Scientist: The target is a DUF86 domain-containing protein from Lentisphaerota: MNRDLDRIDHMLLSIEKILTITAVPYDEFMKSFEKQDAASLNFAILGEAAGRLSDEFRAGHPEIPWSSMIGMRNVLIHDYIKTDYRFIWEAAKKNLPSLKTELLKIRKSLS

The starting nanobody, numbered sequentially rather than by an antibody scheme, is: QVQLVESGGGVVQAGGSLRLSCAASGSIPGIFLMAWYRQAPGNVRRLVAAIMVDWEPANYEDSVRGRFTISRDNAENTVSLQMNSLKPEDTAIYYCNVKKPKRDLRESEDSWGQGTQVTVSS

Modelled complex:
């Protein structure tokens, strides 16, 4: 069993959930505490899975914004800044599509 | 360790503008968040604006949204705060802050600048 593959799959699943949750109009997302909480949870799961990969694995894939994923999880869990769901929305729309593409390439190389 | 040096503070009339700058040096790798906080006399330090290093977006306190813009220069490891349409209630000491993960990656550590005074007169 490949633990790195499992962690990449957890990351991809969390990304898919966030993209699905944010596949609604902006105003609908901003009015839905359920979608807001679900997206935030999945960003935290994403960063947790990224943090569980080894230092060596992350260093081998510098194209992936590891620090941002891990940092986002820490922001969301520790409330370093007041949660702004506009922030969550923008990260989902601006950053996750390219991250998904890069993680799929890595997944393919592991299988 | 990260060292932070702020500049750009001063005295300005209401409606005016200032640009704060903060240069980071030292242990730069791993920084994921750069921010500006402010502390008015007799109050607690509060977040003004924050920006993720590799990701959009930026986050703003509601009272400054639309008036202040946080930006980062990755080449110079500098974070800036453009403050427009300044009001007397913006008077405070402004502090630069960065966060990077601790060894366990589940906790983070802060680095702080010494602060720069912004005074907005009526």
């Amino acid at each position: 069993m490949n633990r790195d593959l499992d962690r990449i799959d957890h990351m991809l699943l969390s990304i898919e959930k966030i993209l699905t949750i944010t596949a609604v109009p902006y105003d609908e997302f901003m009015k839905s505490f359920e979608k807001q909480d679900a997206a935030s949870l999945n960003f935290a799961i994403l960063g947790e899975a990224a943090g569980r990969l080894s230092d060596e694995f992350r260093a081998g894939h510098p194209e992936i914004p590891w620090s941002s994923m891990i940092g986002m999880r820490n922001v969301l869990i520790h409330d370093y800044i007041k949660t702004d769901y506009r922030f969550i929305w923008e990260a989902a729309k601006k950053n996750l599509p390219s991250l998904k593409t890069e993680l799929l390439k890595i997944r393919k190389s592991l299988s | 360790q990260v060292q932070l040096v702020e500049s750009g503070g001063g005295v300005v009339q209401a409606g005016g503008s200032l640009r704060l700058s903060c240069a980071a040096s030292g242990s730069i790798p791993g920084i994921f968040l750069m921010a500006w906080y402010r502390q008015a006399p007799g109050n607690v330090r509060r977040l003004v604006a924050a920006i993720m290093v590799d990701w959009e977006p930026a986050n703003y306190e509601d009272s400054v949204r639309g008036r202040f813009t946080i930006s980062r220069d990755n080449a110079e490891n500098t974070v800036s705060l453009q403050m427009n349409s300044l009001k007397p209630e913006d008077t405070a000491i402004y502090y630069c802050n960065v966060k990077k993960p601790k060894r366990d990656l589940r906790e983070s550590e802060d680095s702080w600048g010494q602060g720069t005074q912004v005074t907005v007169s009526s």

Colleague: All structures and binding effects here are computed predictions, not measurements.

Scientist: What's the likely effect of glutamate in place of the binder's Asp54 and threonine in place of Pro57?

Colleague: A predicted gain in binding, so this mutant becomes the reference. Both positions are in CDR2. The longer Glu54 keeps the contact with target Pro65 and extends hydrogen bonding from Ser68 to the Ser67 backbone. Thr57 stays against target Phe87 and Glu90 but leaves Ala91. Either substitution could be responsible.

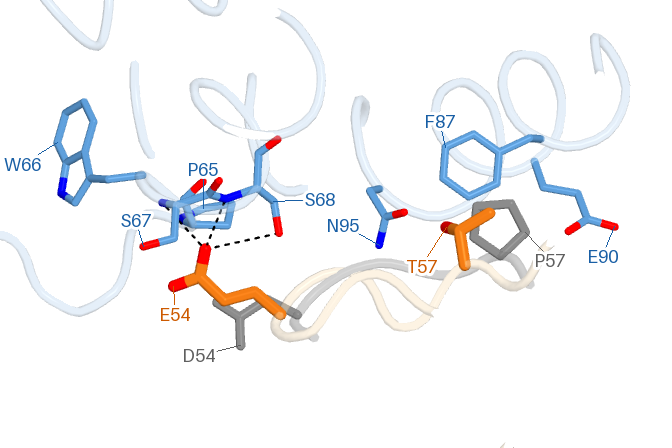
Glutamate replaces Asp54 and threonine replaces Pro57 near target Ser67, Ser68 and Phe87, with old side chains gray, new ones orange and target residues blue. The close-ups each come from a single predicted structure, whose polar contacts are dashed; some don't hold up in repeat predictions, and the text doesn't count them.

Scientist: I'm tempted to drop the mutant with tyrosine in place of Glu107 and aspartate in place of Ser108. Would I miss a better binder?

Colleague: No, predicted binding is about the same, so the reference stays. In CDR3, Tyr107 rests on target His78, which glutamate only grazes, and Asp108 keeps serine's hydrogen bonds to target Asn74 and Tyr80. Binder Arg106 loses its salt bridge to target Glu48, perhaps cancelling any benefit.

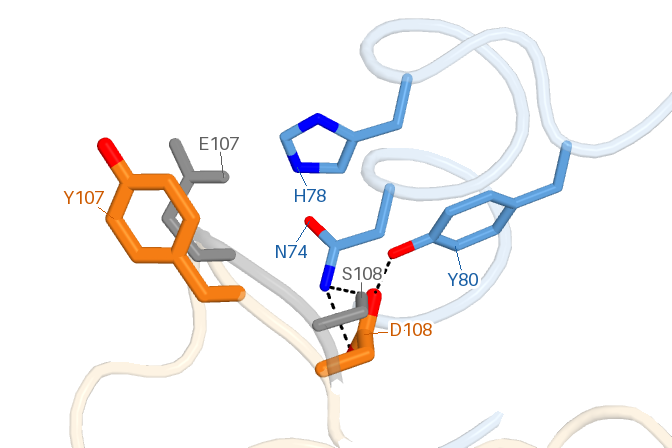
Tyrosine replaces Glu107 and aspartate replaces Ser108 near target Asn74, His78 and Tyr80.

Scientist: Would lysine in place of Leu33, with phenylalanine in place of Trp55, be preferred over the reference?

Colleague: No, the reference is predicted to bind better. Phe55 lacks tryptophan's contacts with target Phe43, Met69 and Leu96, while Lys33 brings a charge into CDR1 without finding a salt bridge on the target. This pair alone can't show which matters.

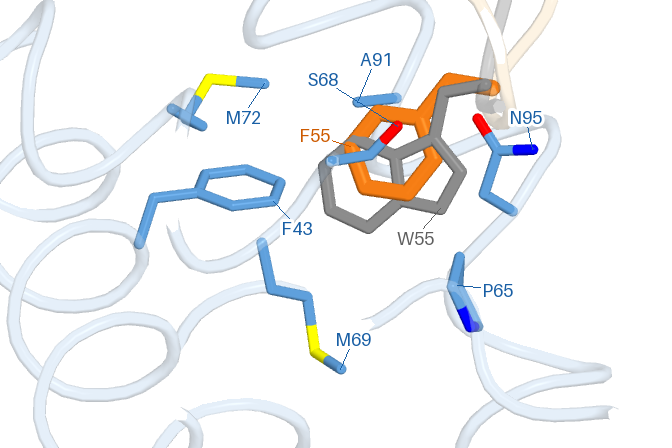
Phenylalanine replaces Trp55 among target Phe43, Met69 and Met72.

Scientist: Does aspartate in place of Ala50, with arginine in place of Glu54, leave binding unchanged?

Colleague: No, predicted binding falls sharply. Arg54 bonds to the target backbone at Pro62 and Glu63, abandoning glutamate's hydrogen bonds at Ser67 and Ser68. Asp50, like alanine, makes little contact, and its charge may be poorly accommodated near target Tyr80 and Phe87.

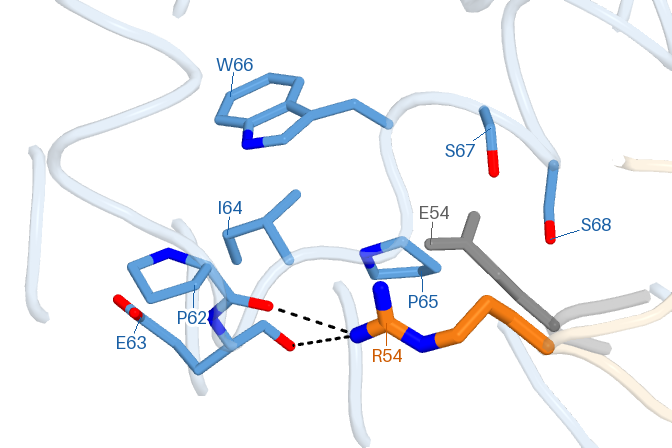
Arginine replaces Glu54 near target Pro62, Glu63, Ser67 and Ser68.

Scientist: I'm thinking about tyrosine in place of Trp55 and glutamine in place of Glu107. Worth it?

Colleague: Probably not; binding is predicted to fall. Tyr55 still touches target Met72 but loses Phe43, Pro65, Met69 and Leu96. Its hydroxyl may suit this largely nonpolar pocket poorly. Position 107 remains at the fringe of the interface.

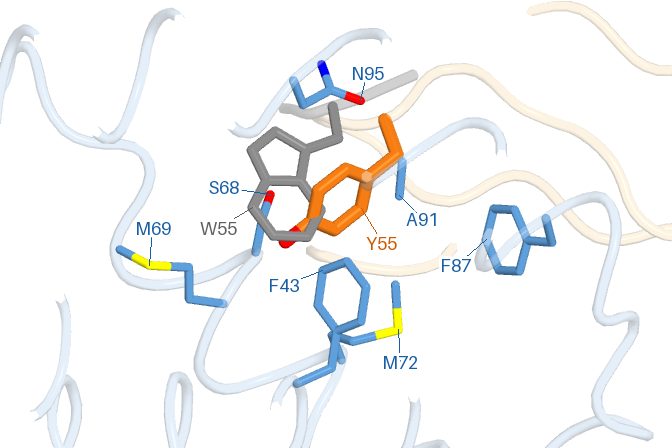
Tyrosine replaces Trp55 among target Phe43, Met69, Met72 and Asn95.

Scientist: Does proline in place of Gly30, with glycine in place of Arg106, improve binding, or is it a liability?

Colleague: It's a major predicted liability. Gly106 loses arginine's salt bridge to target Glu48 and the backbone hydrogen bonds to Arg73 and His78, and it may loosen CDR3. In CDR1, Pro30 only brushes target Ser67, as glycine does, though it could strain that loop.

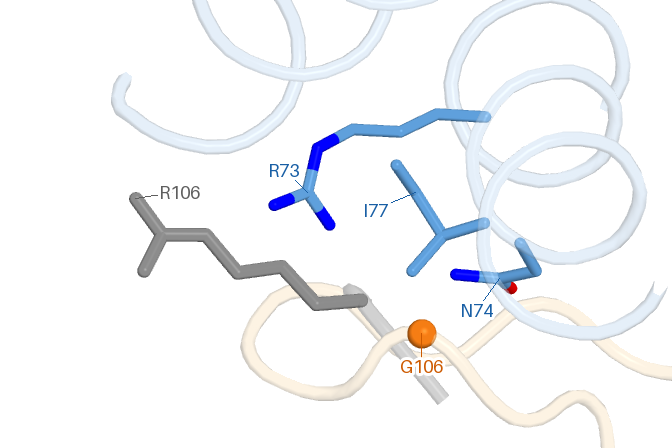
Glycine replaces Arg106 near target Arg73 and Asn74, with the old binder laid onto the new pose.

Scientist: What's the likely effect of putting proline back in place of Thr57?

Colleague: A predicted loss in binding, which shows that threonine contributes in this setting. Proline regains target Ala91, but binder Glu54 packs less against target Ser67, and binder Trp55 loses target Leu96. The rigid ring may keep its CDR2 neighbours from settling.

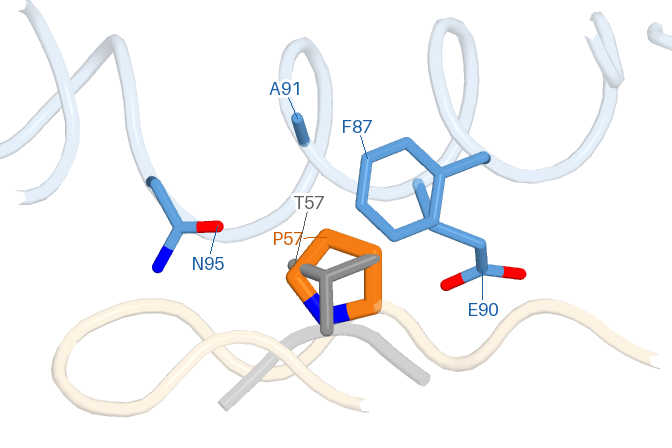
Proline replaces Thr57 near target Phe87, Glu90 and Ala91.

Scientist: I'm tempted to skip phenylalanine in place of Trp55 on its own. Would I miss a better binder?

Colleague: Yes, keep it; it's predicted to bind better and becomes the reference. The smaller ring gives up target Phe43, Ala91 and Leu96 but retains Pro65, Met69 and Met72. New backbone hydrogen bonds join Phe55 to target Asn95 and binder Glu56 to target Lys94, suggesting a better-seated loop. That points to Lys33 as the trouble in the earlier pairing.

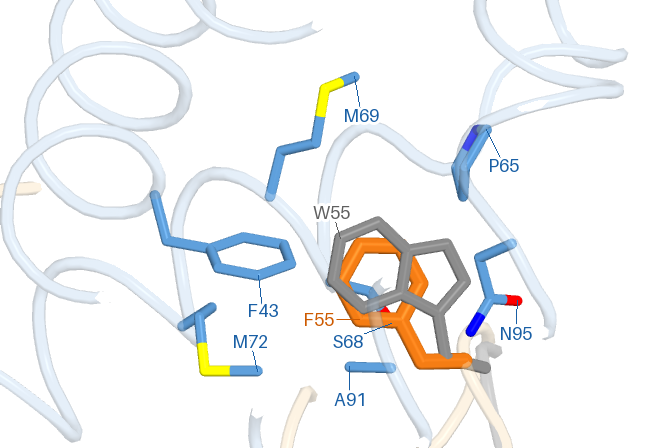
Phenylalanine replaces Trp55 among target Pro65, Met69, Met72 and Asn95.

Scientist: Would leucine in place of Gly30, with asparagine in place of Phe32, be preferred for engaging the target?

Colleague: No, the reference is expected to bind far better. Leu30 adds a backbone hydrogen bond to target Ser67, but the small, polar Asn32 loses the ring's contacts with target Val75 and Tyr80. Uncovering that hydrophobic patch is a plausible cost.

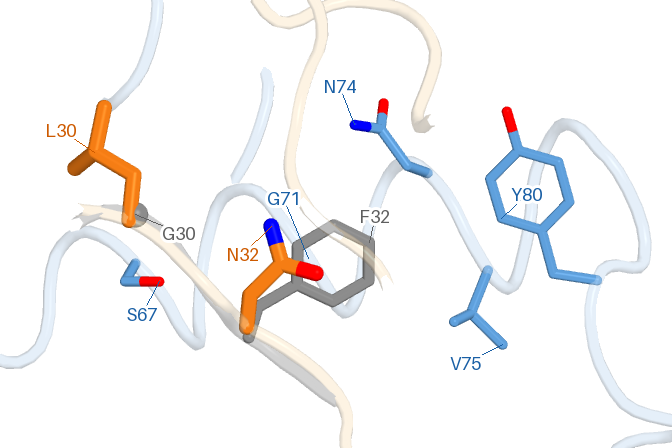
Leucine replaces Gly30 and asparagine replaces Phe32 near target Ser67, Val75 and Tyr80.

Scientist: Does isoleucine in place of Glu54, with phenylalanine in place of Leu105, leave binding unchanged?

Colleague: No, modelled binding goes down. In CDR3, Phe105 keeps leucine's contacts with target Gly51 and Ile70 and adds Glu48 and Arg52. Ile54, however, loses the hydrogen bonds to target Trp66, Ser67 and Ser68, which may outweigh the extra packing.

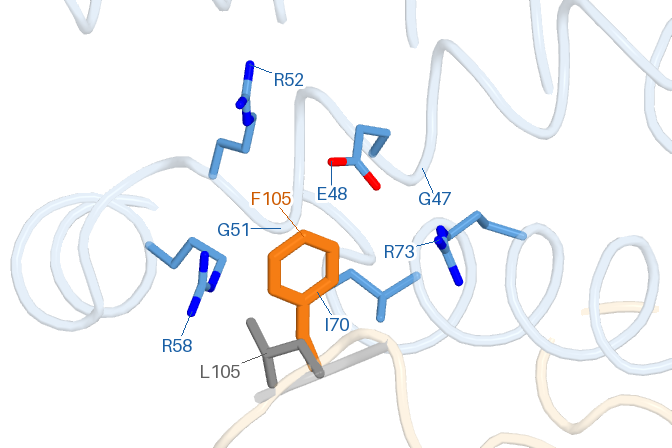
Phenylalanine replaces Leu105 near target Glu48, Gly51, Arg52 and Ile70.

Scientist: How about leucine in place of Pro101 and aspartate in place of Ser108? Worth it?

Colleague: Probably, yes. A gain in binding is predicted, and this becomes the reference. In CDR3, Leu101 lies against target Ser67 and Ile70, where proline hardly reaches the surface. Asp108 preserves the hydrogen bonds to target Asn74 and Tyr80 and fits more closely against Asn74. The added nonpolar contact may help, but neither substitution is isolated.

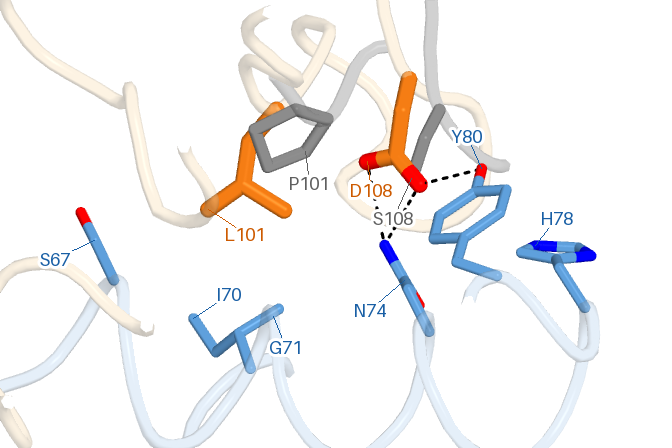
Leucine replaces Pro101 and aspartate replaces Ser108 near target Ser67, Ile70, Asn74 and Tyr80.

Scientist: Is leucine in place of Ala50, with threonine in place of Phe55, an improvement or a liability?

Colleague: A large liability, by prediction. Leu50 gains contact with target Phe87, but Thr55 loses Ser68, Met69 and Met72, and is probably too small for the pocket. Binder Phe32 also comes off target Val75 and Tyr80.

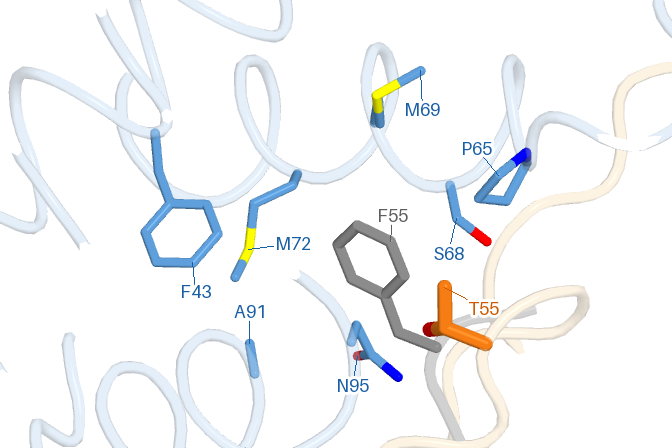
Threonine replaces Phe55 among target Pro65, Met69, Met72 and Asn95.

Scientist: What's the likely effect of methionine in place of Ala50 and glutamate in place of Leu105?

Colleague: Binding is predicted to weaken. Met50 reaches further than alanine, onto target Ile81 and Phe87, yet binder Phe32 again loses target Val75 and Tyr80. Glu105 gives up leucine's packing and backbone hydrogen bonds, perhaps because a carboxylate is a poor match for target Gly51 and Ile70.

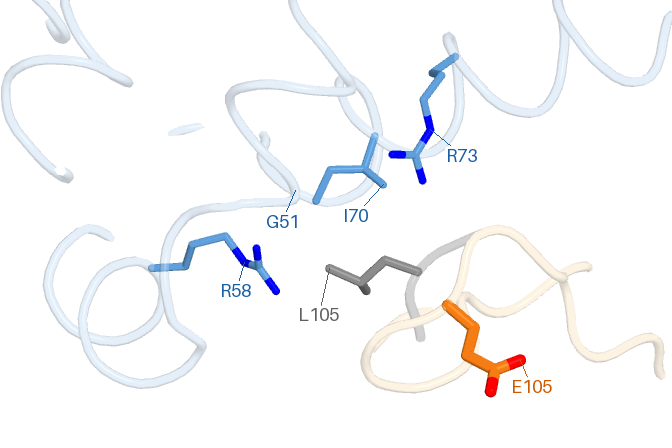
Glutamate replaces Leu105 near target Gly51, Ile70 and Arg73.

Scientist: If I drop the mutant with arginine in place of both Ala58 and Asn59, do I miss a better binder?

Colleague: No, it's predicted to bind about the same, and the reference stands. In CDR2, Arg59 turns asparagine's hydrogen bond with target Asp84 into a salt bridge. But Arg58, where alanine makes little contact, puts a positive charge near target Lys94, so attraction and repulsion may cancel.

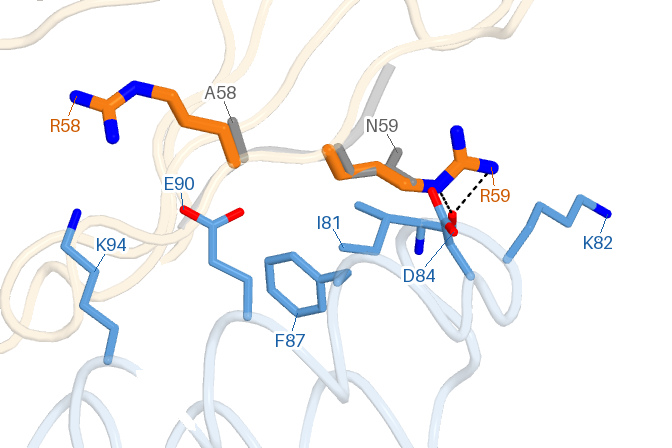
Arginines replace Ala58 and Asn59 near target Ile81, Asp84 and Lys94.

Scientist: Would phenylalanine in place of Leu101 be preferred over the reference?

Colleague: No; neither is predicted to bind better, so leucine stays. The ring keeps target Ser67 and Ile70 and adds Gly71, while binder Glu54 loses some contact with target Ser68. Either hydrophobic side chain seems adequate here.

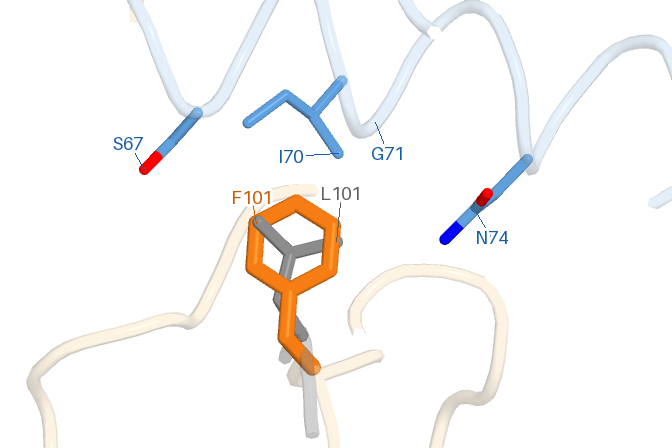
Phenylalanine replaces Leu101 near target Ser67, Ile70 and Gly71.

Scientist: Does alanine in place of Lys99 leave binding unchanged?

Colleague: No, computed binding declines. This CDR3 lysine lies against target Tyr80, whereas alanine has no lasting contact, and binder Phe32 loses that tyrosine too. Lysine's long hydrocarbon stem probably supports the packing around the ring.

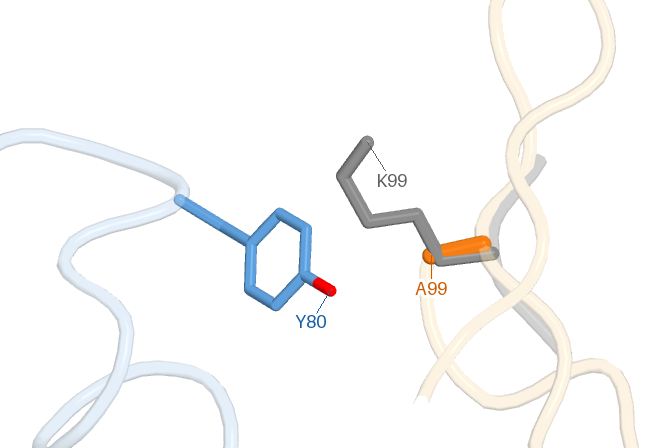
Alanine replaces Lys99 near target Tyr80.

Scientist: I'm considering tryptophan in place of Phe32 and serine in place of Phe55. Worth it?

Colleague: Probably not; binding is predicted to fall. Trp32 gains target Ser68 and Met72 but loses Tyr80, while Ser55 all but vacates the pocket that phenylalanine fills. The binder also shifts on the target, making the cost hard to assign.

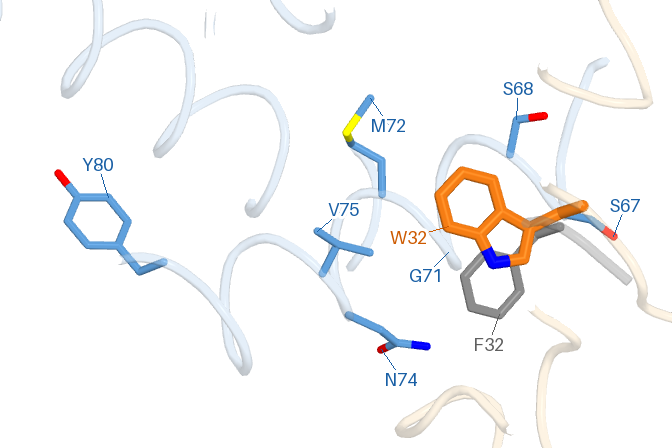
Tryptophan replaces Phe32 near target Ser68, Met72, Val75 and Tyr80.

Scientist: Does tyrosine in place of Phe32, with arginine in place of Lys99, improve binding, or is it a liability?

Colleague: It's a predicted liability. Arg99 trades lysine's contact with target Tyr80 for a salt bridge to Asp79, and Tyr32 loses target Val75 and Tyr80. The new charge pair apparently can't make up for the lost packing.

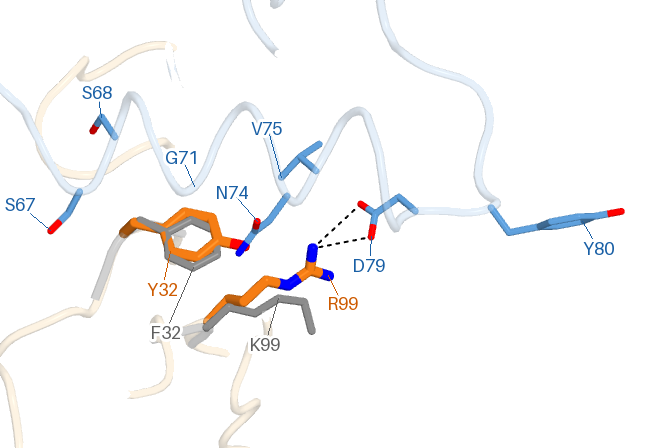
Tyrosine replaces Phe32 and arginine replaces Lys99 near target Val75, Asp79 and Tyr80.

Scientist: Which design comes out best overall?

Colleague: The one carrying Glu54, Phe55, Thr57, Leu101 and Asp108. It's predicted to bind far better than the starting nanobody, and its interface is modelled with confidence. Its sequence is: QVQLVESGGGVVQAGGSLRLSCAASGSIPGIFLMAWYRQAPGNVRRLVAAIMVEFETANYEDSVRGRFTISRDNAENTVSLQMNSLKPEDTAIYYCNVKKLKRDLREDEDSWGQGTQVTVSS

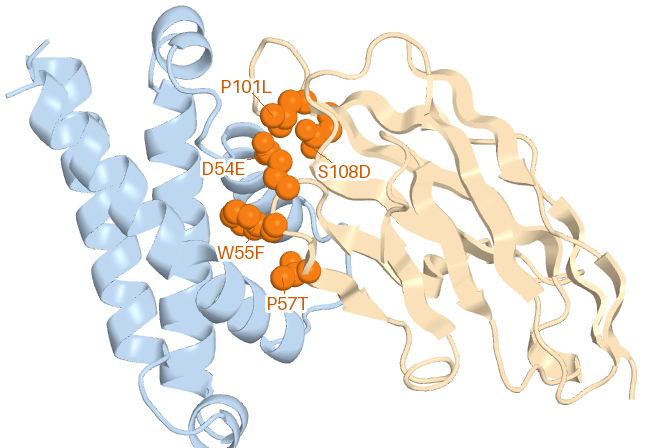
The whole final complex shows the target in pale blue and the binder in pale orange, with side chains that differ from the start as orange spheres.

Scientist: So what does this target want from a binder?

Colleague: In CDR2, the predictions favor phenylalanine at 55 against target Met69 and Met72, and threonine over proline at 57. In CDR3, they favor lysine's long chain at 99 against target Tyr80. Single substitutions support those choices, and show that leucine or phenylalanine serves equally at 101, beside target Ile70.

Paired substitutions give less direct support for the rest. They favor phenylalanine at 32 over target Val75 and Tyr80, glutamate at 54 hydrogen bonding to target Ser67 and Ser68, leucine at 105 on target Gly51 and Ile70, and arginine at 106 paired with target Glu48. A small hydrogen-bonding residue at 108 engages target Asn74 and Tyr80.

Scientist: And what should I avoid?

Colleague: The predictions disfavor mutants with small polar residues or tyrosine at 55, replacements for Phe32, arginine or isoleucine at 54, glycine at 106, or a new charge at 33, 50 or 105, though each comes with a second substitution. Extra bulk or a new salt bridge doesn't reliably improve predicted binding, so check what the neighbouring residues lose whenever a side chain gains a contact.